Substitutions in an antibody Fv against a DUF5655 domain-containing protein

The target was a DUF5655 domain-containing protein from Bacillota: MTNGDLRVKLYSFFSNHEEQISLFLAVEKMINSIGPASIEIRKSQISFGTKTKFAWVWLPQPSSKKRPENSIVLTFGVGRFIENKRIVDSVEPYPGRWTHHVIIQNEADLNKEVFTWLCEAYTFSLIRGRNRKSAFQIPFRAS

The starting Fv, with its heavy chain (HC) and light chain (LC) each numbered sequentially, was: VH: QVQLQHSGGGLEQPGGSLRISCAASGFTFSILFSSWVRQAPGKGLQWVSTIYNYGGFTHYADSVRGRFTVSRDTSKNMVYLQMNSLRVEDTALYYCVKANVFLLFWGQGTLVTVSS VL: DIQMTQSPATLSVSPGETVTLSCRASQSVLLLLAWYRHKAGQAPMILVSGASNLASGAPARFSGSGYGTEFTLTITSLQSEDFAVYYCLQYSGSPLTFGQGTKVEVK

All structures and binding outcomes described here were computed rather than measured.

The first variant carried HC Ser30→Asn in CDR-H1, where the serine only grazed the target's Ser33. Predicted engagement with the target was preserved, and the starting design remained the running best. The asparagine formed a hydrogen bond to the backbone of target Asn32, but HC His59 lost its hydrogen bond and packing with target Lys112. The gain and the loss may have cancelled out.

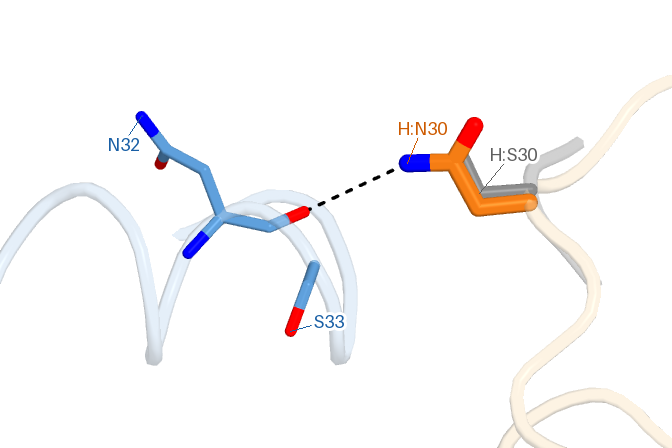
HC Ser30→Asn beside target Asn32 and Ser33, with the old side chain in gray, the new one in orange and the target's residues in blue. Dashes in these pictures mark polar contacts in a single prediction; the text counts only contacts that most of the models share.

HC Tyr54→Met replaced a CDR-H2 ring that lay against target Lys29, Met30, Ser33 and Phe115. This variant was predicted to bind far less tightly than the running best. It could not be placed on the target with confidence, so its contacts were unknown. The tyrosine had bridged helical segments far apart in the target's sequence, a job that probably suited a broad, rigid ring better than a thin, flexible chain.

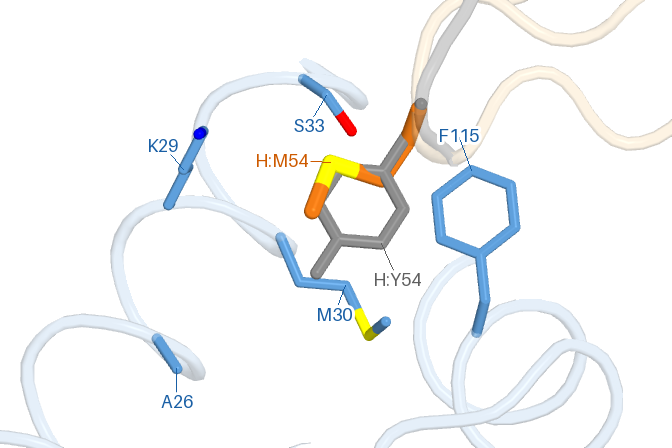
HC Tyr54→Met with target Ala26, Lys29, Met30, Ser33 and Phe115.

HC Phe105→Glu put a negative charge in CDR-H3, where the phenylalanine had rested on Ala142 near the target's C-terminus. The substitution made the Fv a far tighter binder in the prediction, and this variant became the running best. The glutamate had no lasting contact with the target, but the binding pose shifted. LC Leu31 gained target Leu126, while HC Leu32 lost target Cys119 and HC Val101 lost target Ile34. These changes alone did not explain so large a gain. Possibly, giving up the contact with the target's tail let the Fv settle better on the helices.

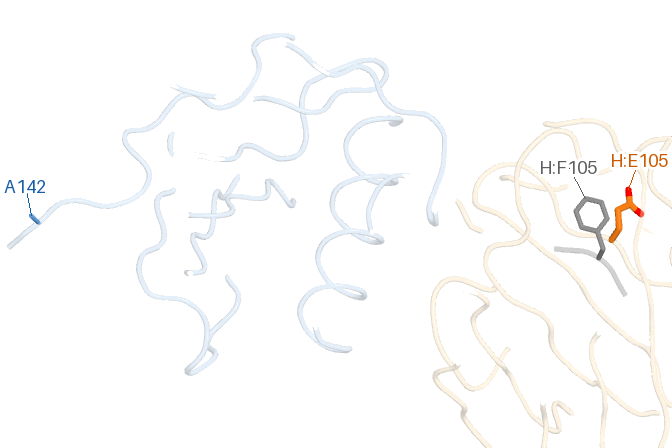
HC Phe105→Glu with target Ala142.

With HC Glu105 carried forward, the next variant added HC Phe102→Val in CDR-H3. In the shifted pose, this phenylalanine leaned on target Leu126. Modelled engagement was impaired. The valine only brushed target Leu126 and Phe140, and contacts were lost between HC Leu32 and target Phe115 and between LC Leu31 and target Leu126. Although hydrophobic, valine was probably too short to stand in for the ring.

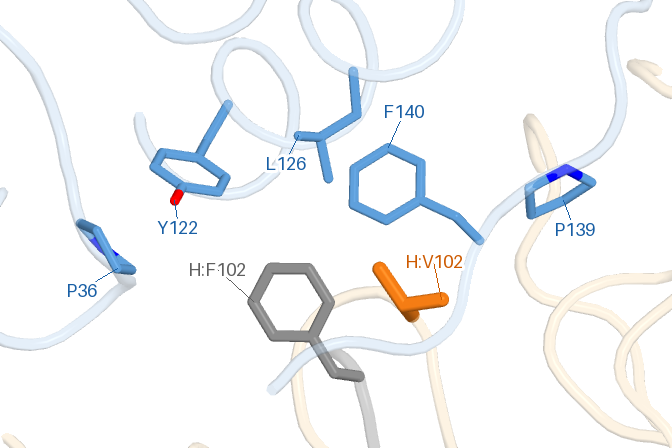
HC Phe102→Val with target Pro36, Tyr122, Leu126, Pro139 and Phe140.

HC Leu32→Ser changed a CDR-H1 residue that sat against target Ile34 and Phe115. The variant was computed to bind far more weakly than the running best, and no reliable complex emerged. A small, polar serine would be expected to leave these hydrophobic side chains poorly covered, and burying its hydroxyl without a partner would carry a further cost.

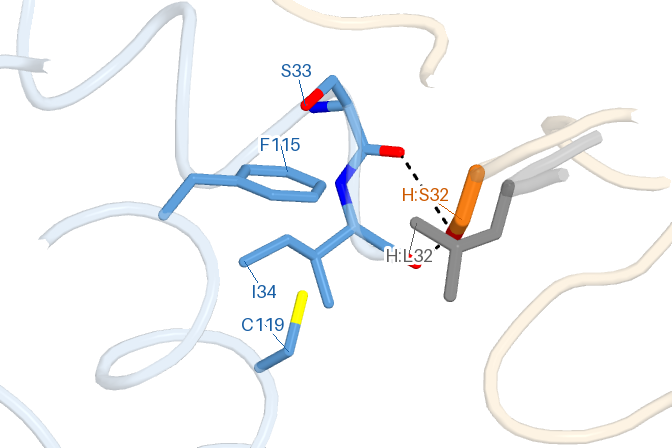
HC Leu32→Ser with target Ser33, Ile34, Phe115 and Cys119.

In CDR-H2, HC Tyr52→Val replaced another residue touching target Phe115. The prediction was a looser binder than the running best. Valine still reached Phe115, though LC Leu30 lost its contact with target Phe124. Keeping a contact does not guarantee keeping its strength, and the valine likely offered Phe115 less surface than the aromatic ring had.

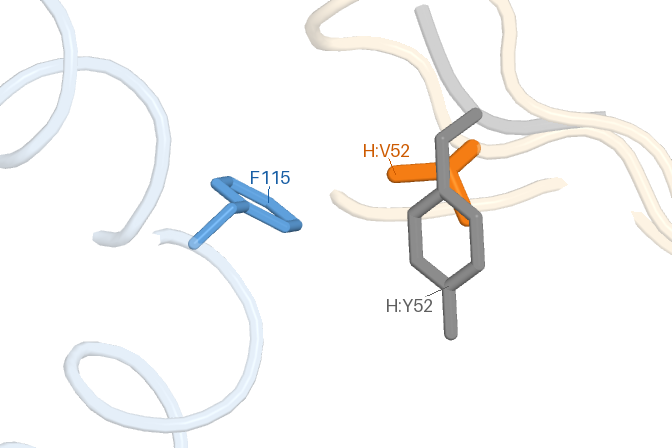
HC Tyr52→Val with target Phe115.

LC Leu30→Arg altered CDR-L1, where the leucine lay along a target helix at Glu120, Thr123, Phe124 and Ile127. Predicted engagement was severely impaired, and the Fv's position on the target was uncertain. Arginine might in principle have paired with Glu120, but much of this patch was nonpolar, and it probably accommodated a long, charged side chain poorly.

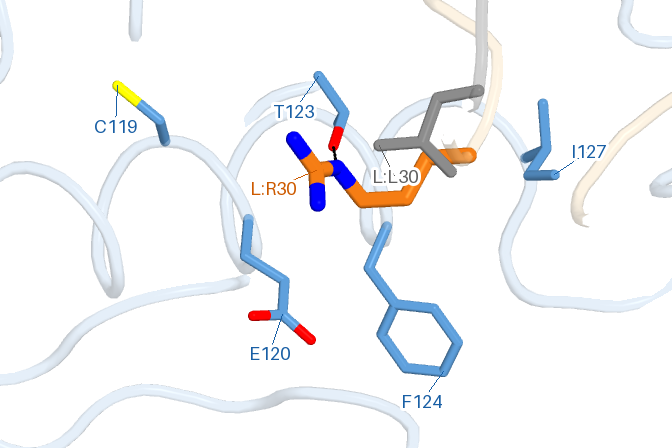
LC Leu30→Arg with target Cys119, Glu120, Thr123, Phe124 and Ile127.

HC Tyr54→Arg returned to the CDR-H2 tyrosine that spanned target Lys29, Met30, Ser33 and Phe115. This variant was expected to bind far less tightly than the running best, and it gave no trustworthy pose. Repulsion from Lys29 may have contributed. However, neutral methionine had also fared very badly here, so loss of the tyrosine ring was the simpler explanation for both results.

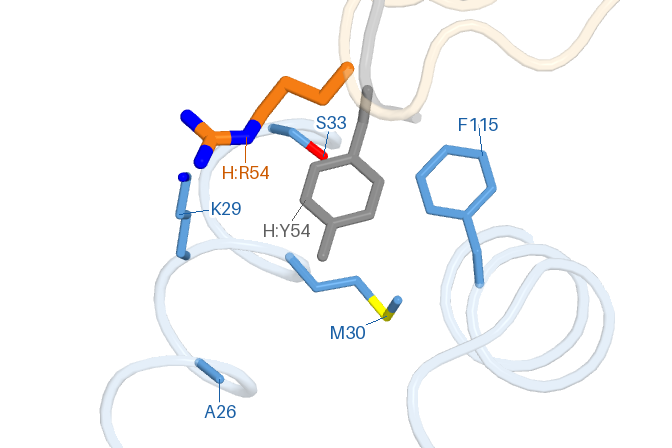
HC Tyr54→Arg laid onto the earlier design's pose, with target Ala26, Lys29, Met30, Ser33 and Phe115.

HC Leu32→Val shortened the CDR-H1 side chain that touched target Ile34 and Phe115. The substitution made the Fv a looser binder in the model. Valine kept Phe115 but no longer reached Ile34, and the pose moved, separating HC His59 from target Lys112 and LC Leu30 from target Glu120. The penalty was smaller than with serine, which suggested that both hydrophobicity and reach mattered.

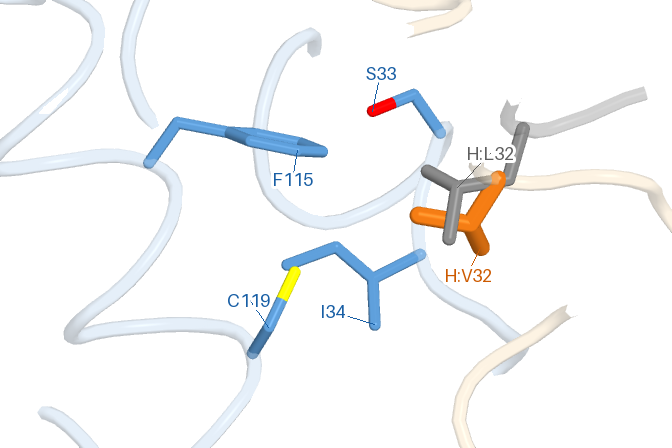
HC Leu32→Val with target Ser33, Ile34, Phe115 and Cys119.

LC Leu30→Met placed an unbranched side chain where leucine had met target Glu120, Thr123, Phe124 and Ile127. Computed engagement was impaired, though less than with arginine. Methionine retained Glu120 and Thr123 but lost Phe124 and Ile127, while LC Leu31 picked up target Thr123. Leucine's compact, branched shape seemed to fit the hydrophobic part of this helix better than either longer chain.

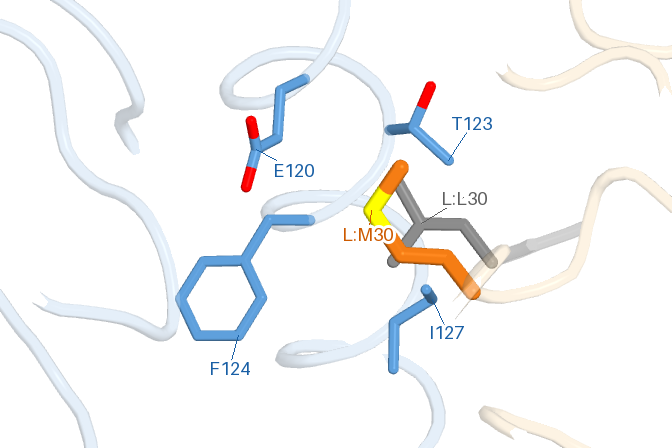
LC Leu30→Met with target Glu120, Thr123, Phe124 and Ile127.

At the neighbouring CDR-L1 position, LC Leu31→Phe enlarged a residue that touched target Leu126 and Ile127. The variant was predicted to bind less tightly than the running best. The ring kept those partners and added target Thr123 and Phe136. Elsewhere, HC Leu32 regained target Cys119 and LC Leu30 lost target Glu120. The contacts did not readily explain the decline, since the new residue touched more of the target than the old one.

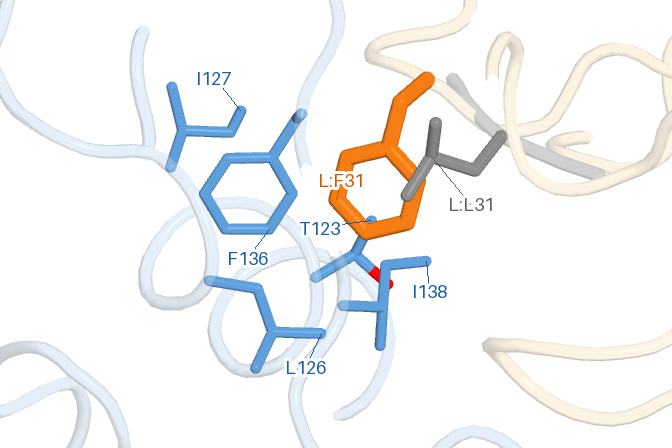
LC Leu31→Phe with target Thr123, Leu126, Ile127, Phe136 and Ile138.

HC Leu32→Tyr brought an aromatic ring to the CDR-H1 site facing target Ile34 and Phe115. The prediction was a far looser binder, with no dependable placement on the target. Tyrosine was probably too bulky for the space. Together with the serine and valine variants, this pointed to a site that favored a nonpolar side chain of about leucine's size.

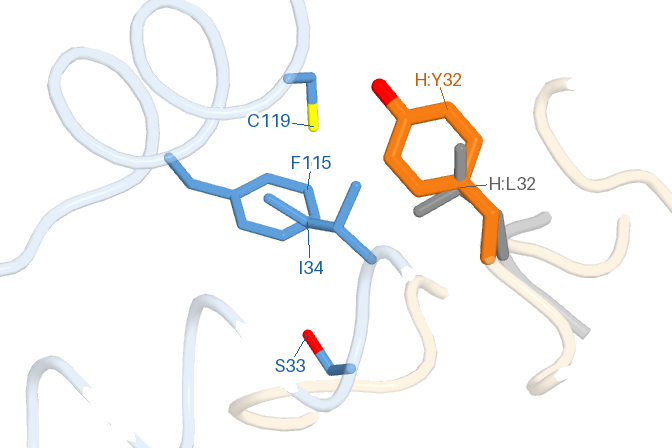
HC Leu32→Tyr with target Ser33, Ile34, Phe115 and Cys119.

HC Phe102→Gln exchanged the CDR-H3 ring on target Leu126 for a polar amide. Engagement was predicted to weaken. Glutamine still lay against Leu126 and HC Val101 regained target Ile34, but LC Leu31 lost Leu126, as it had with valine at this position. Valine had offered hydrophobicity and glutamine offered reach, whereas phenylalanine presumably did better by supplying both.

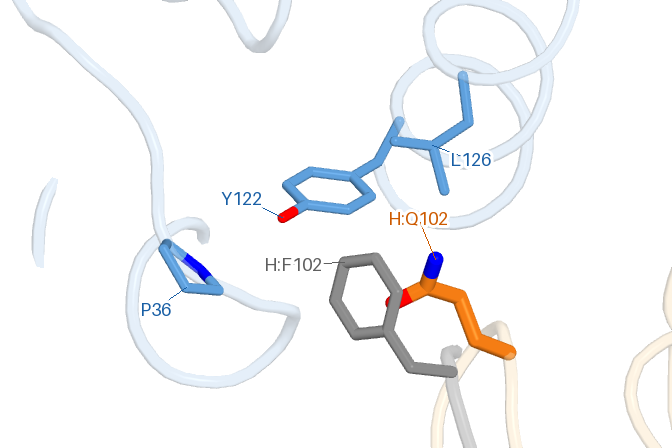
HC Phe102→Gln with target Pro36, Tyr122 and Leu126.

HC Phe29→Trp enlarged a CDR-H1 ring that rested on Pro36 in a target loop. The variant was modelled as binding less tightly than the running best. Tryptophan found no consistent partner on the target, HC Leu32 lost target Phe115, and LC Leu31 lost target Leu126. The larger ring may have failed to fit against the proline and disturbed the seating of other residues.

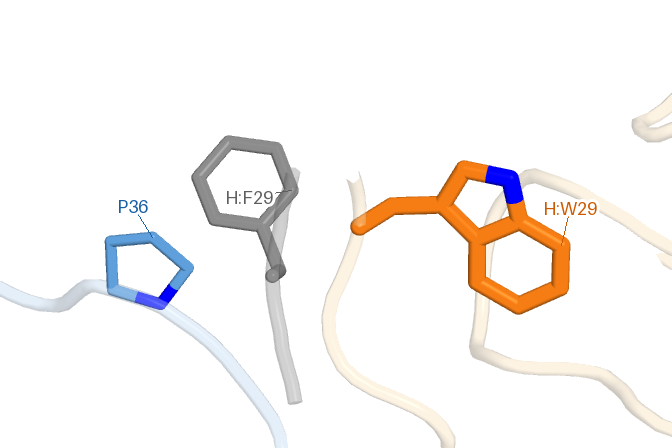
HC Phe29→Trp with target Pro36.

HC Phe57→Trp made the same exchange in CDR-H2, where phenylalanine touched target Lys112 and Phe115. The substitution made the Fv a tighter binder in the prediction, and the variant became the running best. Tryptophan kept both partners and extended to target Asn111, although LC Leu30 lost target Phe124 and LC Leu31 lost target Leu126. This site apparently had room for the larger ring, whose added surface may have outweighed the light chain's losses.

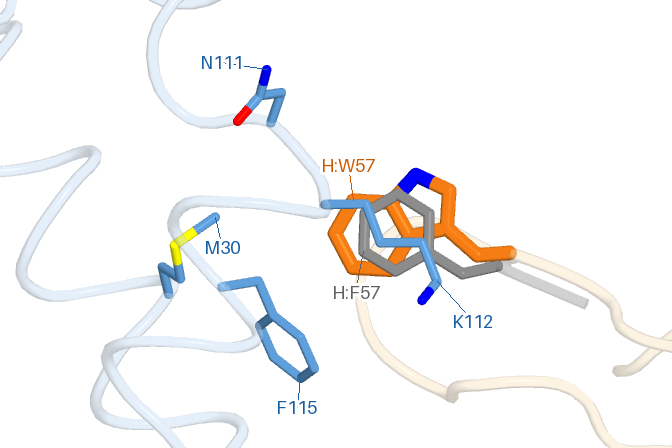
HC Phe57→Trp with target Met30, Asn111, Lys112 and Phe115.

On the design now carrying HC Trp57 and Glu105, HC Leu104→Ile changed a CDR-H3 residue with no persistent target contact. Predicted engagement was preserved, and the substitution was not kept. Isoleucine likewise found no steady partner, so swapping these similar side chains probably left the interface undisturbed.

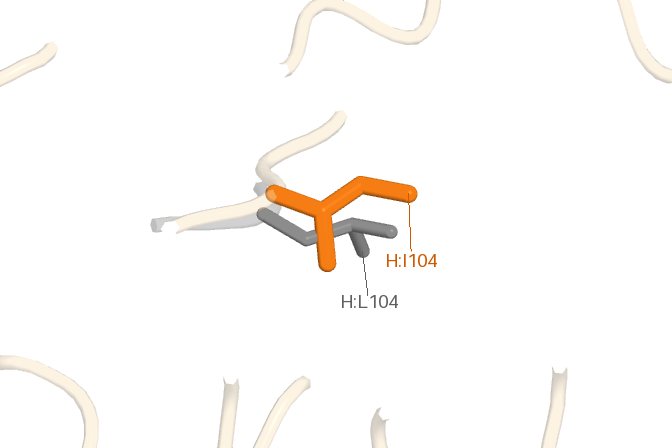
HC Leu104→Ile, with no target residue near enough to be drawn.

LC Gly93→Leu added a side chain in CDR-L3, where glycine had no regular contact with the target. The variant was predicted to bind about as tightly as the running best, which stayed unchanged. Leucine did not engage the target either, likely because the position lay too far away for extra hydrophobic surface to help.

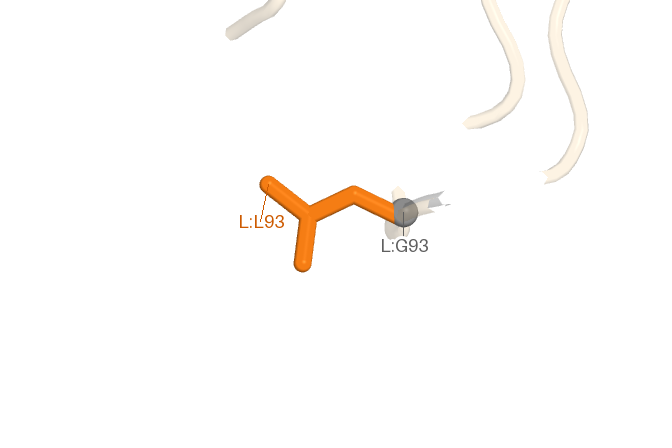
LC Gly93→Leu, with no target residue near enough to be drawn.

The best design overall combined HC Phe105→Glu and HC Phe57→Trp. It was predicted to bind far better than the starting Fv, and its interface was modelled with moderate confidence.

Its sequence was: VH: QVQLQHSGGGLEQPGGSLRISCAASGFTFSILFSSWVRQAPGKGLQWVSTIYNYGGWTHYADSVRGRFTVSRDTSKNMVYLQMNSLRVEDTALYYCVKANVFLLEWGQGTLVTVSS VL: DIQMTQSPATLSVSPGETVTLSCRASQSVLLLLAWYRHKAGQAPMILVSGASNLASGAPARFSGSGYGTEFTLTITSLQSEDFAVYYCLQYSGSPLTFGQGTKVEVK

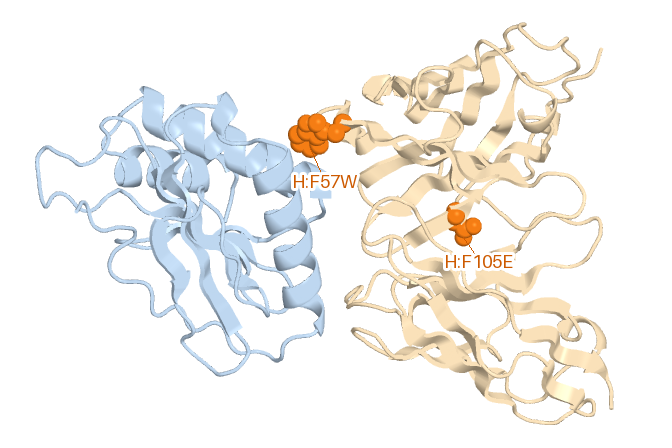
The whole final complex, with the target in pale blue, the binder in pale orange, and HC Trp57 and Glu105 as orange spheres.

The predictions favored a binder that covered two mostly helical patches with well-fitted, largely nonpolar side chains. Around target Phe115 and the stretch from Lys29 to Ile34, they favored leucine at HC 32, tyrosine rings at HC 52 and 54, and tryptophan at HC 57, with HC His59 hydrogen bonding to target Lys112. Along the target helix from Glu120 to Ile127, they favored leucines at LC 30 and 31 and phenylalanine at HC 102. Phenylalanine was also preferred to tryptophan at HC 29, against target Pro36. At HC 105, glutamate was strongly preferred to phenylalanine despite having no steady contact of its own.

The substitutions most to be avoided, by these predictions, were methionine or arginine at HC 54, serine or tyrosine at HC 32, and arginine at LC 30. Trimming a contacting side chain to valine was disfavored wherever it was tried, and a larger ring helped only at HC 57. Matching size and shape to each site appeared to matter more than adding hydrophobic bulk.